A glutamine on a loop of ribosomal protein L7Ae sits where the two chains of our starting antibody Fv meet, with aspartates beside it and a hydrophobic patch nearby. This target comes from an unclassified Oscillospiraceae bacterium. Every structure and every change in binding below is a prediction, not a measurement.

Target: MTEEDKILRFIGLAMRAGKVVSGFDATVSAMRAGQCRLLILSKDISANTLNKLMDRAAECDDDQLAAYSFATARQLGDAIGRTDRAVLAITDEGFASKLAQMIEEIDDTKEIC

Starting Fv: VH: EVQLQQSGAELVKPGASVKLSCTASGFNVGSNSMHWVKQRPEKGLEWIGRIRSVFGLTKYDPKFQDKATITADTSSNTAYLQLSSLTSEDTAVYYCAGFFVPALKYWGQGTTLTVSS VL: DIQMTQSPASLSASVGETVTITCRASGNIDNKLAWYQQKQGKSPQLLVYNANNLADGVPSRFSGSGSGTQYSLKINSLQPEDFGSYYCQHDYNSPLTFGGGTKLEIK

Backbone model:
């Protein structure tokens, strides 16, 4: 099982725990409520969707919110039992920290080769 | 392993400007906020501000609003602190720090800035 | 803006003693408080985040507590390597201000 597959399965676990919101509108609502701890953006997110998300993020002042580009929208949707999802928000600090660590380790693994 | 490597010590004259750098490895500057912290002897740590590069957003402590400019270059994984109109009050060690949820977990080694006539 | 008042400013204690450092925020920070240790000539190191969680590798003799506006860092059974300066910082909203620091000297 690839490291990417492990991350996708862990996203699925976070979804089953009720700690994932998906889609643009739900993510914006969670950002406004201060509930987002990590954003996962698909690598194939459209420039239009990304720019709209950036505009909404500028309306929020949350110094704890990080964002990573990871996987495709298809992969993210499959991981949470939905159709394609360009944006996921992790709302739990524990899941967010672990997911961020796992995504960073993929880059470290490439450098070790 | 995460490393934040800061630029070397600077000796500059009053009235000049300086640009300090902080290059990350094992830590994505584009994904996480980068913070700058000033430390003068006897004054402790002072938060200057931070940049969230993915959103193009900066924030500063008002005390530094007209003194400091924080930028980043995600392609080189580097954050910058520019200080303008230098005075003796700007003599300090400057740290970069990386936020990695849920705290400022990673710190650079510090850059000593000396402002002297 | 939220101000952090840290006390004491300096403290001398012997090896084996228990010490407590406090921080008071000028408004509620909802446990969004970190503690840092800075040894002489070194960068700050994270000890505690979210008021009461130890960072990886921090000895269990350190503990954080508090809520609302009042927070404490406790060091049980003080060791020689614990001398240095300690800072609290909130990250509730910008600016993310630090406390004034506590210099801990070992007798």
């Amino acid at each position: 099982m690839t490291e990417e597959d492990k991350i996708l399965r862990f996203i699925g676990l976070a979804m089953r725990a009720g700690k994932v919101v998906s889609g643009f509108d739900a993510t914006v609502s969670a950002m406004r409520a201060g509930q987002c701890r990590l954003l996962i953006l698909s690598k194939d997110i459209s420039a239009n969707t990304l720019n709209k998300l950036m505009d909404r993020a500028a309306e929020c002042d949350d110094d704890q919110l990080a964002a990573y580009s990871f996987a495709t929208a298809r992969q993210l949707g499959d991981a949470i039992g939905r159709t394609d999802r360009a944006v996921l928000a992790i709302t739990d600090e524990g899941f967010a920290s672990k997911l961020a660590q796992m995504i960073e380790e993929i880059d470290d693994t490439k450098e070790i080769c | 392993e995460v490393q934040l490597q800061q630029s070397g010590a600077e000796l500059v004259k009053p009235g000049a400007s300086v640009k300090l750098s902080c290059t990350a490895s094992g830590f994505n500057v584009g994904s996480n906020s980068m913070h700058w912290v000033k430390q003068r002897p006897e004054k402790g740590l002072e938060w200057i501000g931070r940049i969230r590069s993915v959103f193009g957003l900066t924030k500063y402590d008002p005390k530094f609003q007209d003194k400091a400019t924080i930028t980043a270059d995600t392609s080189s994984n580097t954050a910058y602190l520019q200080l303008s109109s230098l005075t003796s009050e700007d003599t300090a060690v400057y740290y970069c720090a990386g936020f990695f949820v849920p705290a400022l977990k990673y710190w650079g080694q510090g850059t000593t800035l000396t402002v002297s006539s | 803006d939220i101000q952090m008042t840290q006390s004491p400013a300096s403290l001398s204690a012997s090896v084996g003693e228990t010490v407590t450092i406090t921080c008071r925020a000028s408004g509620n920070i909802d446990n969004k408080l970190a503690w840092y240790q800075q040894k002489q000539g070194k960068s700050p190191q994270l000890l505690v985040y979210n008021a009461n969680n130890l960072a990886d590798g921090v000895p269990s003799r350190f503990s954080g507590s508090g809520s609302g506006t009042q927070y404490s860092l406790k060091i049980n059974s003080l060791q020689p390597e614990d001398f240095g300066s300690y800072y609290c910082q909130h990250d509730y909203n910008s600016p993310l201000t630090f406390g004034g620091g506590t210099k801990l000297e070992i007798k």

Numbering runs sequentially along each chain. Antibody residues are marked VH or VL, and each variant is built on the running best and compared with it.

The first swap is VH Ser33Tyr in CDR-H1, where the serine only grazes target Asp63. It is expected to reduce affinity sharply. No reliable binding pose emerges, perhaps because a ring needs more room than this spot offers.

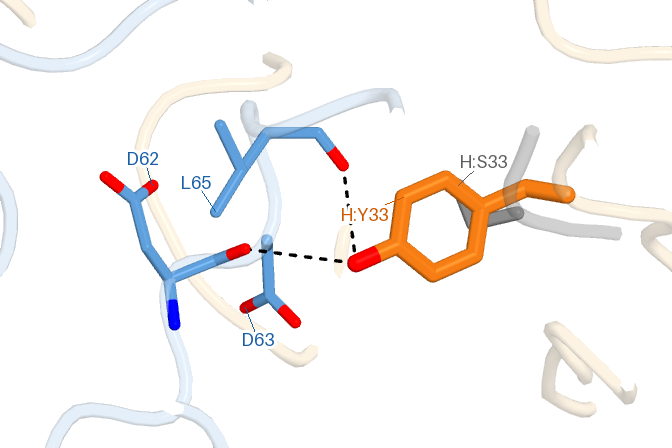
VH Ser33Tyr near target Asp62, Asp63 and Leu65, with the old side chain gray, the new one orange and the target's residues blue. The close-ups each come from a single predicted structure, whose polar contacts are dashed; the discussion ignores those that don't recur across predictions.

VH Pro102Gly changes a CDR-H3 proline that rests against target Glu93. A large drop in affinity is expected, and the variant cannot be placed with confidence. Glycine removes the ring's contact and probably loosens a loop that proline holds in shape.

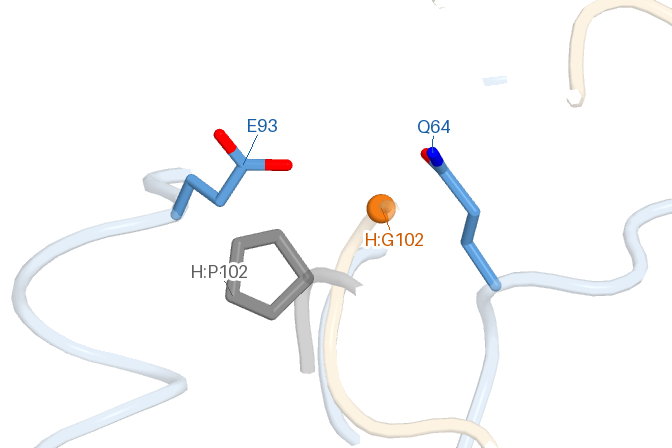
VH Pro102Gly overlaid on the earlier pose, with target Gln64 and Glu93.

Next, VH Asn28Gly comes paired with VL Ser94Asn. The CDR-H1 asparagine hydrogen-bonds through its backbone to target Glu104, and the CDR-L3 serine bonds to target Asp63. Together the swaps are expected to reduce affinity. The pose is uncertain, and either could be responsible.

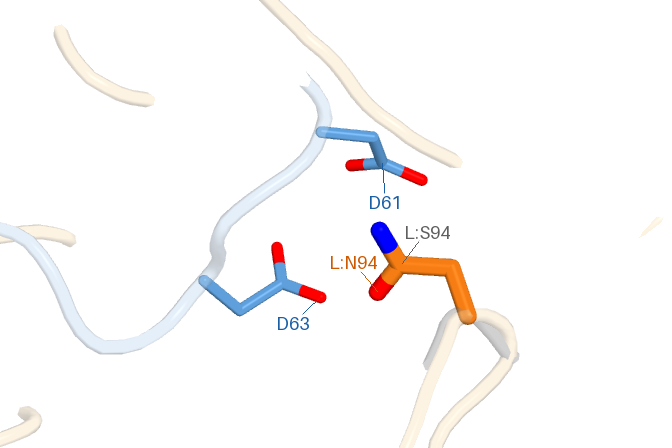
VL Ser94Asn overlaid on the earlier pose, with target Asp61 and Asp63.

In CDR-L2, VL Asn50Leu replaces an asparagine that hydrogen-bonds to target Glu93. This is expected to reduce affinity, and it gives no dependable pose. Leucine's side chain cannot donate a hydrogen bond, which likely costs the glutamate a partner.

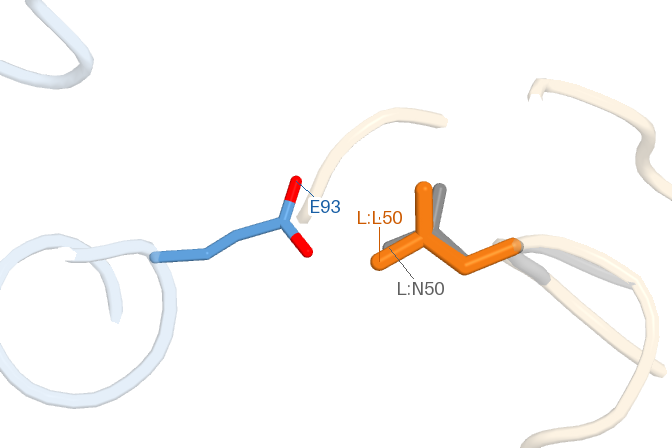
VL Asn50Leu overlaid on the earlier pose, beside target Glu93.

VL Lys32Arg alters a CDR-L1 lysine that bonds to target Gln64 and lies near the similarly charged target Arg37. Reduced affinity is the expectation, with the binding mode unresolved. Arginine may keep the repulsion while fitting the glutamine less well.

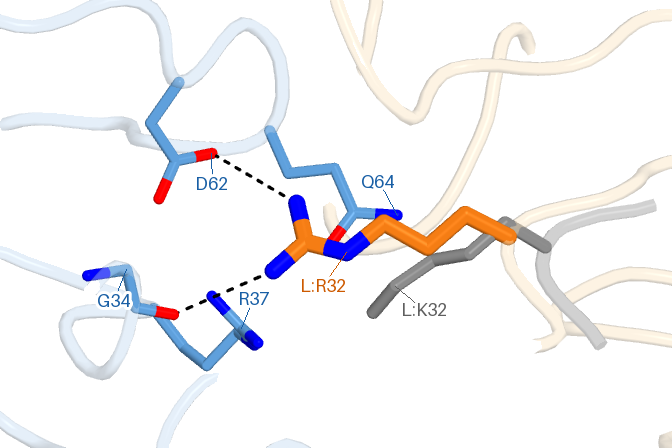
VL Lys32Arg among target Arg37, Asp62 and Gln64.

VH Phe55His changes the CDR-H2 ring that lies against target Leu39, Met54 and Ala57. The swap is expected to reduce affinity. No trustworthy pose is available, but a smaller, more polar ring is plausibly a poor match for this greasy patch.

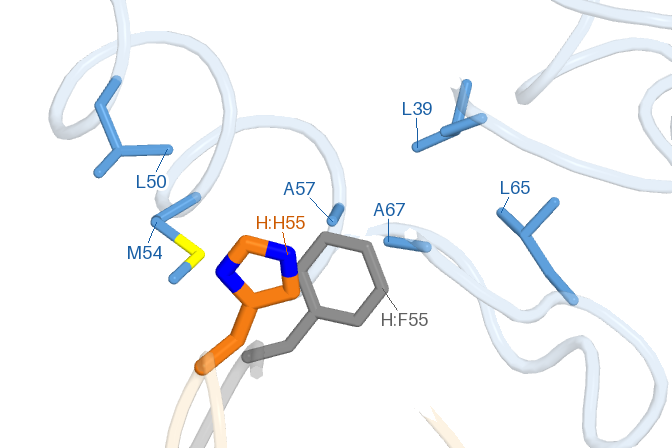
VH Phe55His overlaid on the earlier pose, with target Leu39, Met54 and Ala57.

VL Asn50Asp returns to the asparagine bonded to target Glu93. Affinity is expected to fall, and the placement is doubtful. Like leucine, aspartate lacks the amide's donor, and it also sets one negative charge against another.

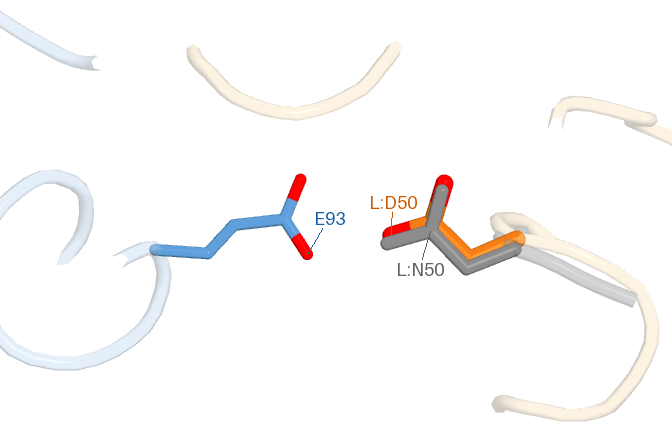
VL Asn50Asp beside target Glu93.

Another variant combines VH Arg52Pro with VH Pro102Asp. The CDR-H2 arginine bonds to the backbone of target Asp62, while the proline touches target Glu93. The pair is expected to reduce affinity and yields no clear pose. Losing a positive donor by the acidic loop could hurt, as could trading the rigid proline for an acid.

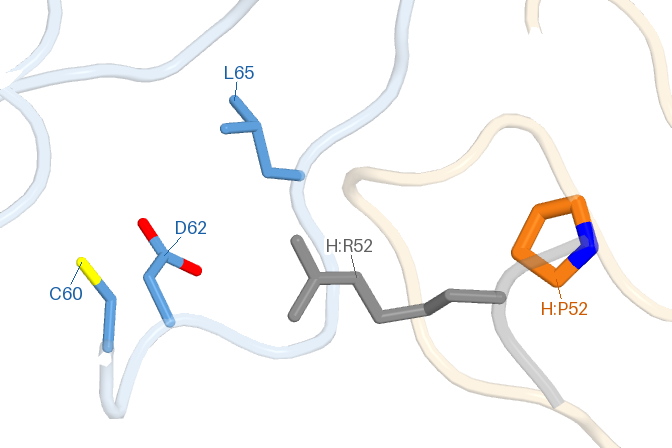
VH Arg52Pro near target Cys60, Asp62 and Leu65.

VH Phe100Asp and VL Asp91Ala also arrive together. The CDR-H3 phenylalanine covers target Ala100, Gln101 and Glu104, and the CDR-L3 aspartate bonds to target Gln64. Here affinity is expected to fall steeply, with no convincing pose. Lost ring packing, a new charge near the glutamate and the missing aspartate are all possible causes.

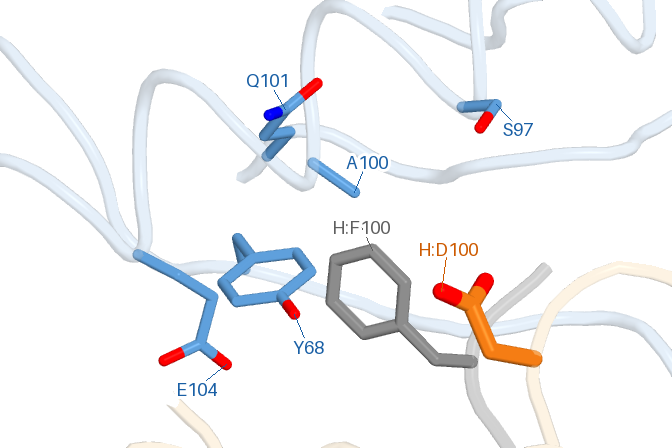
VH Phe100Asp overlaid on the earlier pose, with target Ala100, Gln101 and Glu104.

VH Phe99Trp enlarges a CDR-H3 ring that sits against target Gln64. It is expected to enhance affinity, and this variant becomes the running best. Tryptophan touches the same glutamine, so the contacts alone don't explain the gain, though a broader ring may cover it better.

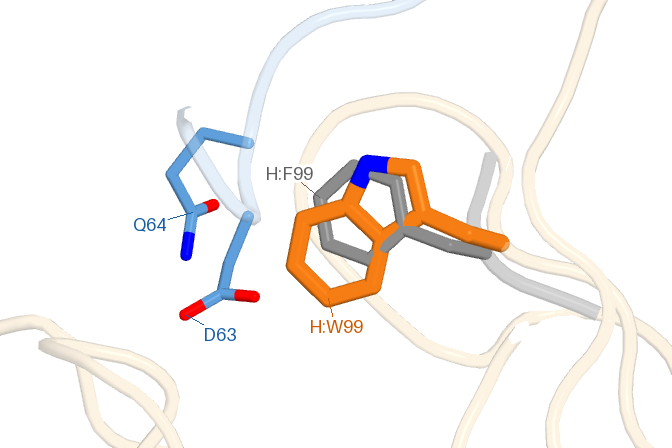
VH Phe99Trp with target Asp63 and Gln64.

VH Ser31Tyr replaces a CDR-H1 serine that nestles against target Tyr68 and bonds to the backbone of target Ala67, both main chain to main chain and through its hydroxyl. A large reduction in affinity is expected, and the pose is unreliable. Such a close approach to a strand probably leaves little space for a ring.

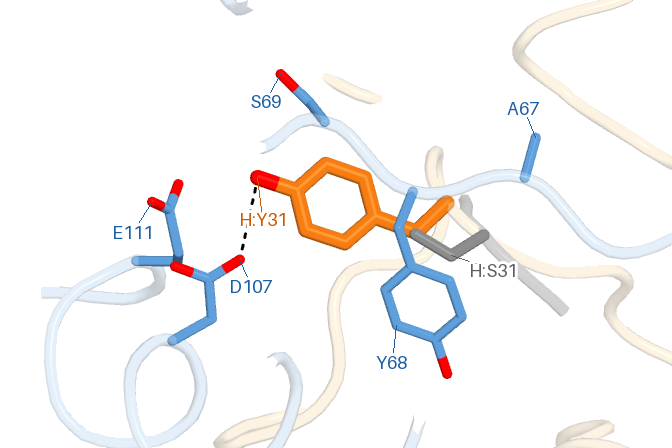
VH Ser31Tyr near target Ala67, Tyr68 and Ser69.

VL Asp91Asn changes an aspartate that, in the running best, bonds through its backbone to target Gln64. This is expected to reduce affinity greatly, leaving no credible pose. Asparagine could make the same backbone bond, so that contact is no explanation. The negative charge, also absent from the alanine variant, may matter.

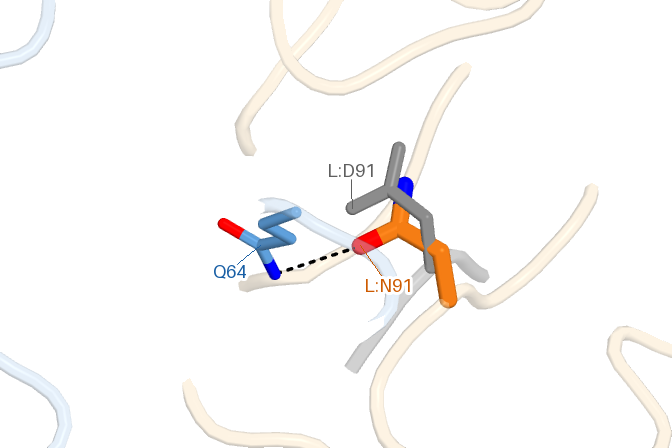
VL Asp91Asn beside target Gln64.

VH Val54Phe is paired with VH Val101Ile. The CDR-H2 valine touches target Ala67, while the CDR-H3 valine touches target Ala96 and Ser97 and bonds to the latter through its backbone. The combination is expected to enhance affinity substantially, and both swaps join the running best. The old contacts persist, with phenylalanine also reaching target Leu41 and Met54, and isoleucine target Leu38 and Ala66. Fuller hydrophobic packing is the likely reason, though the credit cannot be divided.

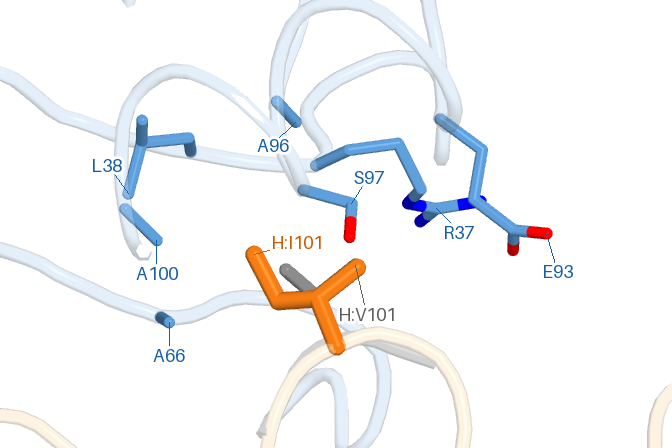
VH Val101Ile among target Leu38, Ala66, Ala96 and Ser97.

VH Asn28Arg revisits the asparagine whose backbone bonds to target Glu104. Enhanced affinity is expected, and the swap is carried forward. Arginine keeps that bond, forms salt bridges with target Glu104 and Asp108, bonds to the backbone of target Ile103 and Ile106, and lies along target Tyr68. Elsewhere, VH Lys59 now leans on target Asp61. A long, positive side chain seems well suited to the acidic end of this helix.

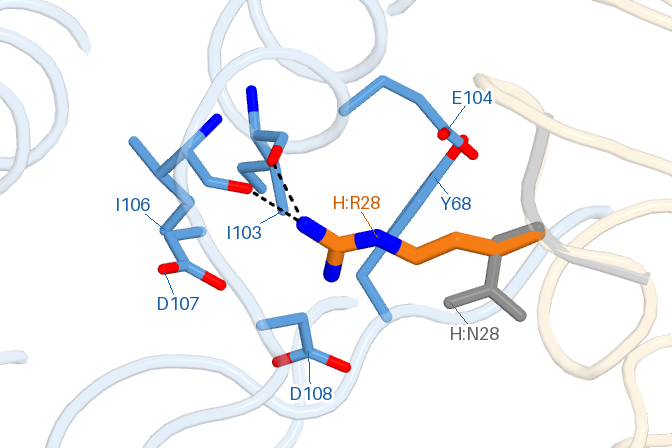
VH Asn28Arg with target Tyr68, Ile103, Glu104, Ile106 and Asp108.

VH Ser31Leu again changes the serine held against target Ala67 and Tyr68. It is expected to reduce affinity severely. Leucine meets target Met54, Leu65, Ala66 and Ala67, but the serine's hydrogen bonds vanish and the pose shifts. VH Arg28 also loses its hold on target Ile103 and its backbone bond to target Glu104. As with tyrosine, extra bulk probably prevents the close approach to the strand.

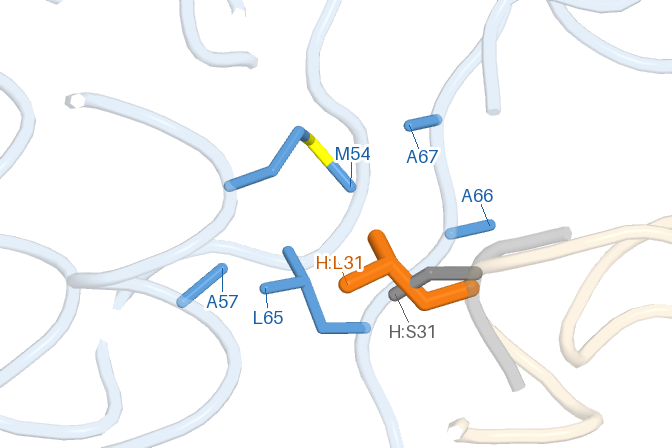
VH Ser31Leu, with the old binder overlaid on the new pose, near target Met54, Leu65, Ala66 and Ala67.

The best design overall carries VH Asn28Arg, Val54Phe, Phe99Trp and Val101Ile. It has a confidently modelled interface and is expected to bind much more tightly than the starting Fv.

Final Fv: VH: EVQLQQSGAELVKPGASVKLSCTASGFRVGSNSMHWVKQRPEKGLEWIGRIRSFFGLTKYDPKFQDKATITADTSSNTAYLQLSSLTSEDTAVYYCAGWFIPALKYWGQGTTLTVSS VL: DIQMTQSPASLSASVGETVTITCRASGNIDNKLAWYQQKQGKSPQLLVYNANNLADGVPSRFSGSGSGTQYSLKINSLQPEDFGSYYCQHDYNSPLTFGGGTKLEIK

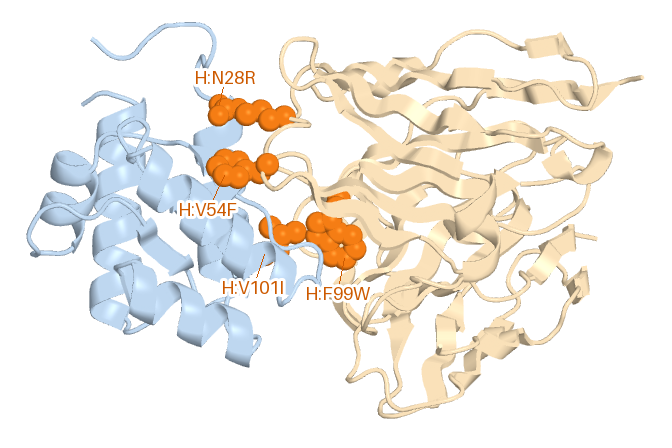
The final complex, with the target pale blue, the antibody pale orange and the changed side chains as orange spheres.

What does this target want? The predictions favor hydrophobic bulk where there is space for it: VH Phe54 and Phe55 on the patch around target Leu39, Leu41 and Met54, and VH Phe100 and Ile101 along the helix from target Glu93 to Glu104. Target Gln64 suits a broad ring at VH 99, with hydrogen bonds from VH Ser33, His35 and Arg50 in the final model.

For the target's acids, the predictions favor positive charges and hydrogen-bond donors. VH Arg28 faces target Glu104 and Asp108, VH Arg50, Arg52 and Lys59 gather around target Asp61, and VL Asn50 meets target Glu93.

They also favor keeping the small serines at VH 31 and 33, the proline at VH 102, the lysine at VL 32 and the aspartate at VL 91. The things to avoid are bulk against the target's strand at Ala67, a polar ring on its hydrophobic patch, and a greasy or acidic side chain in place of the donor to its Glu93.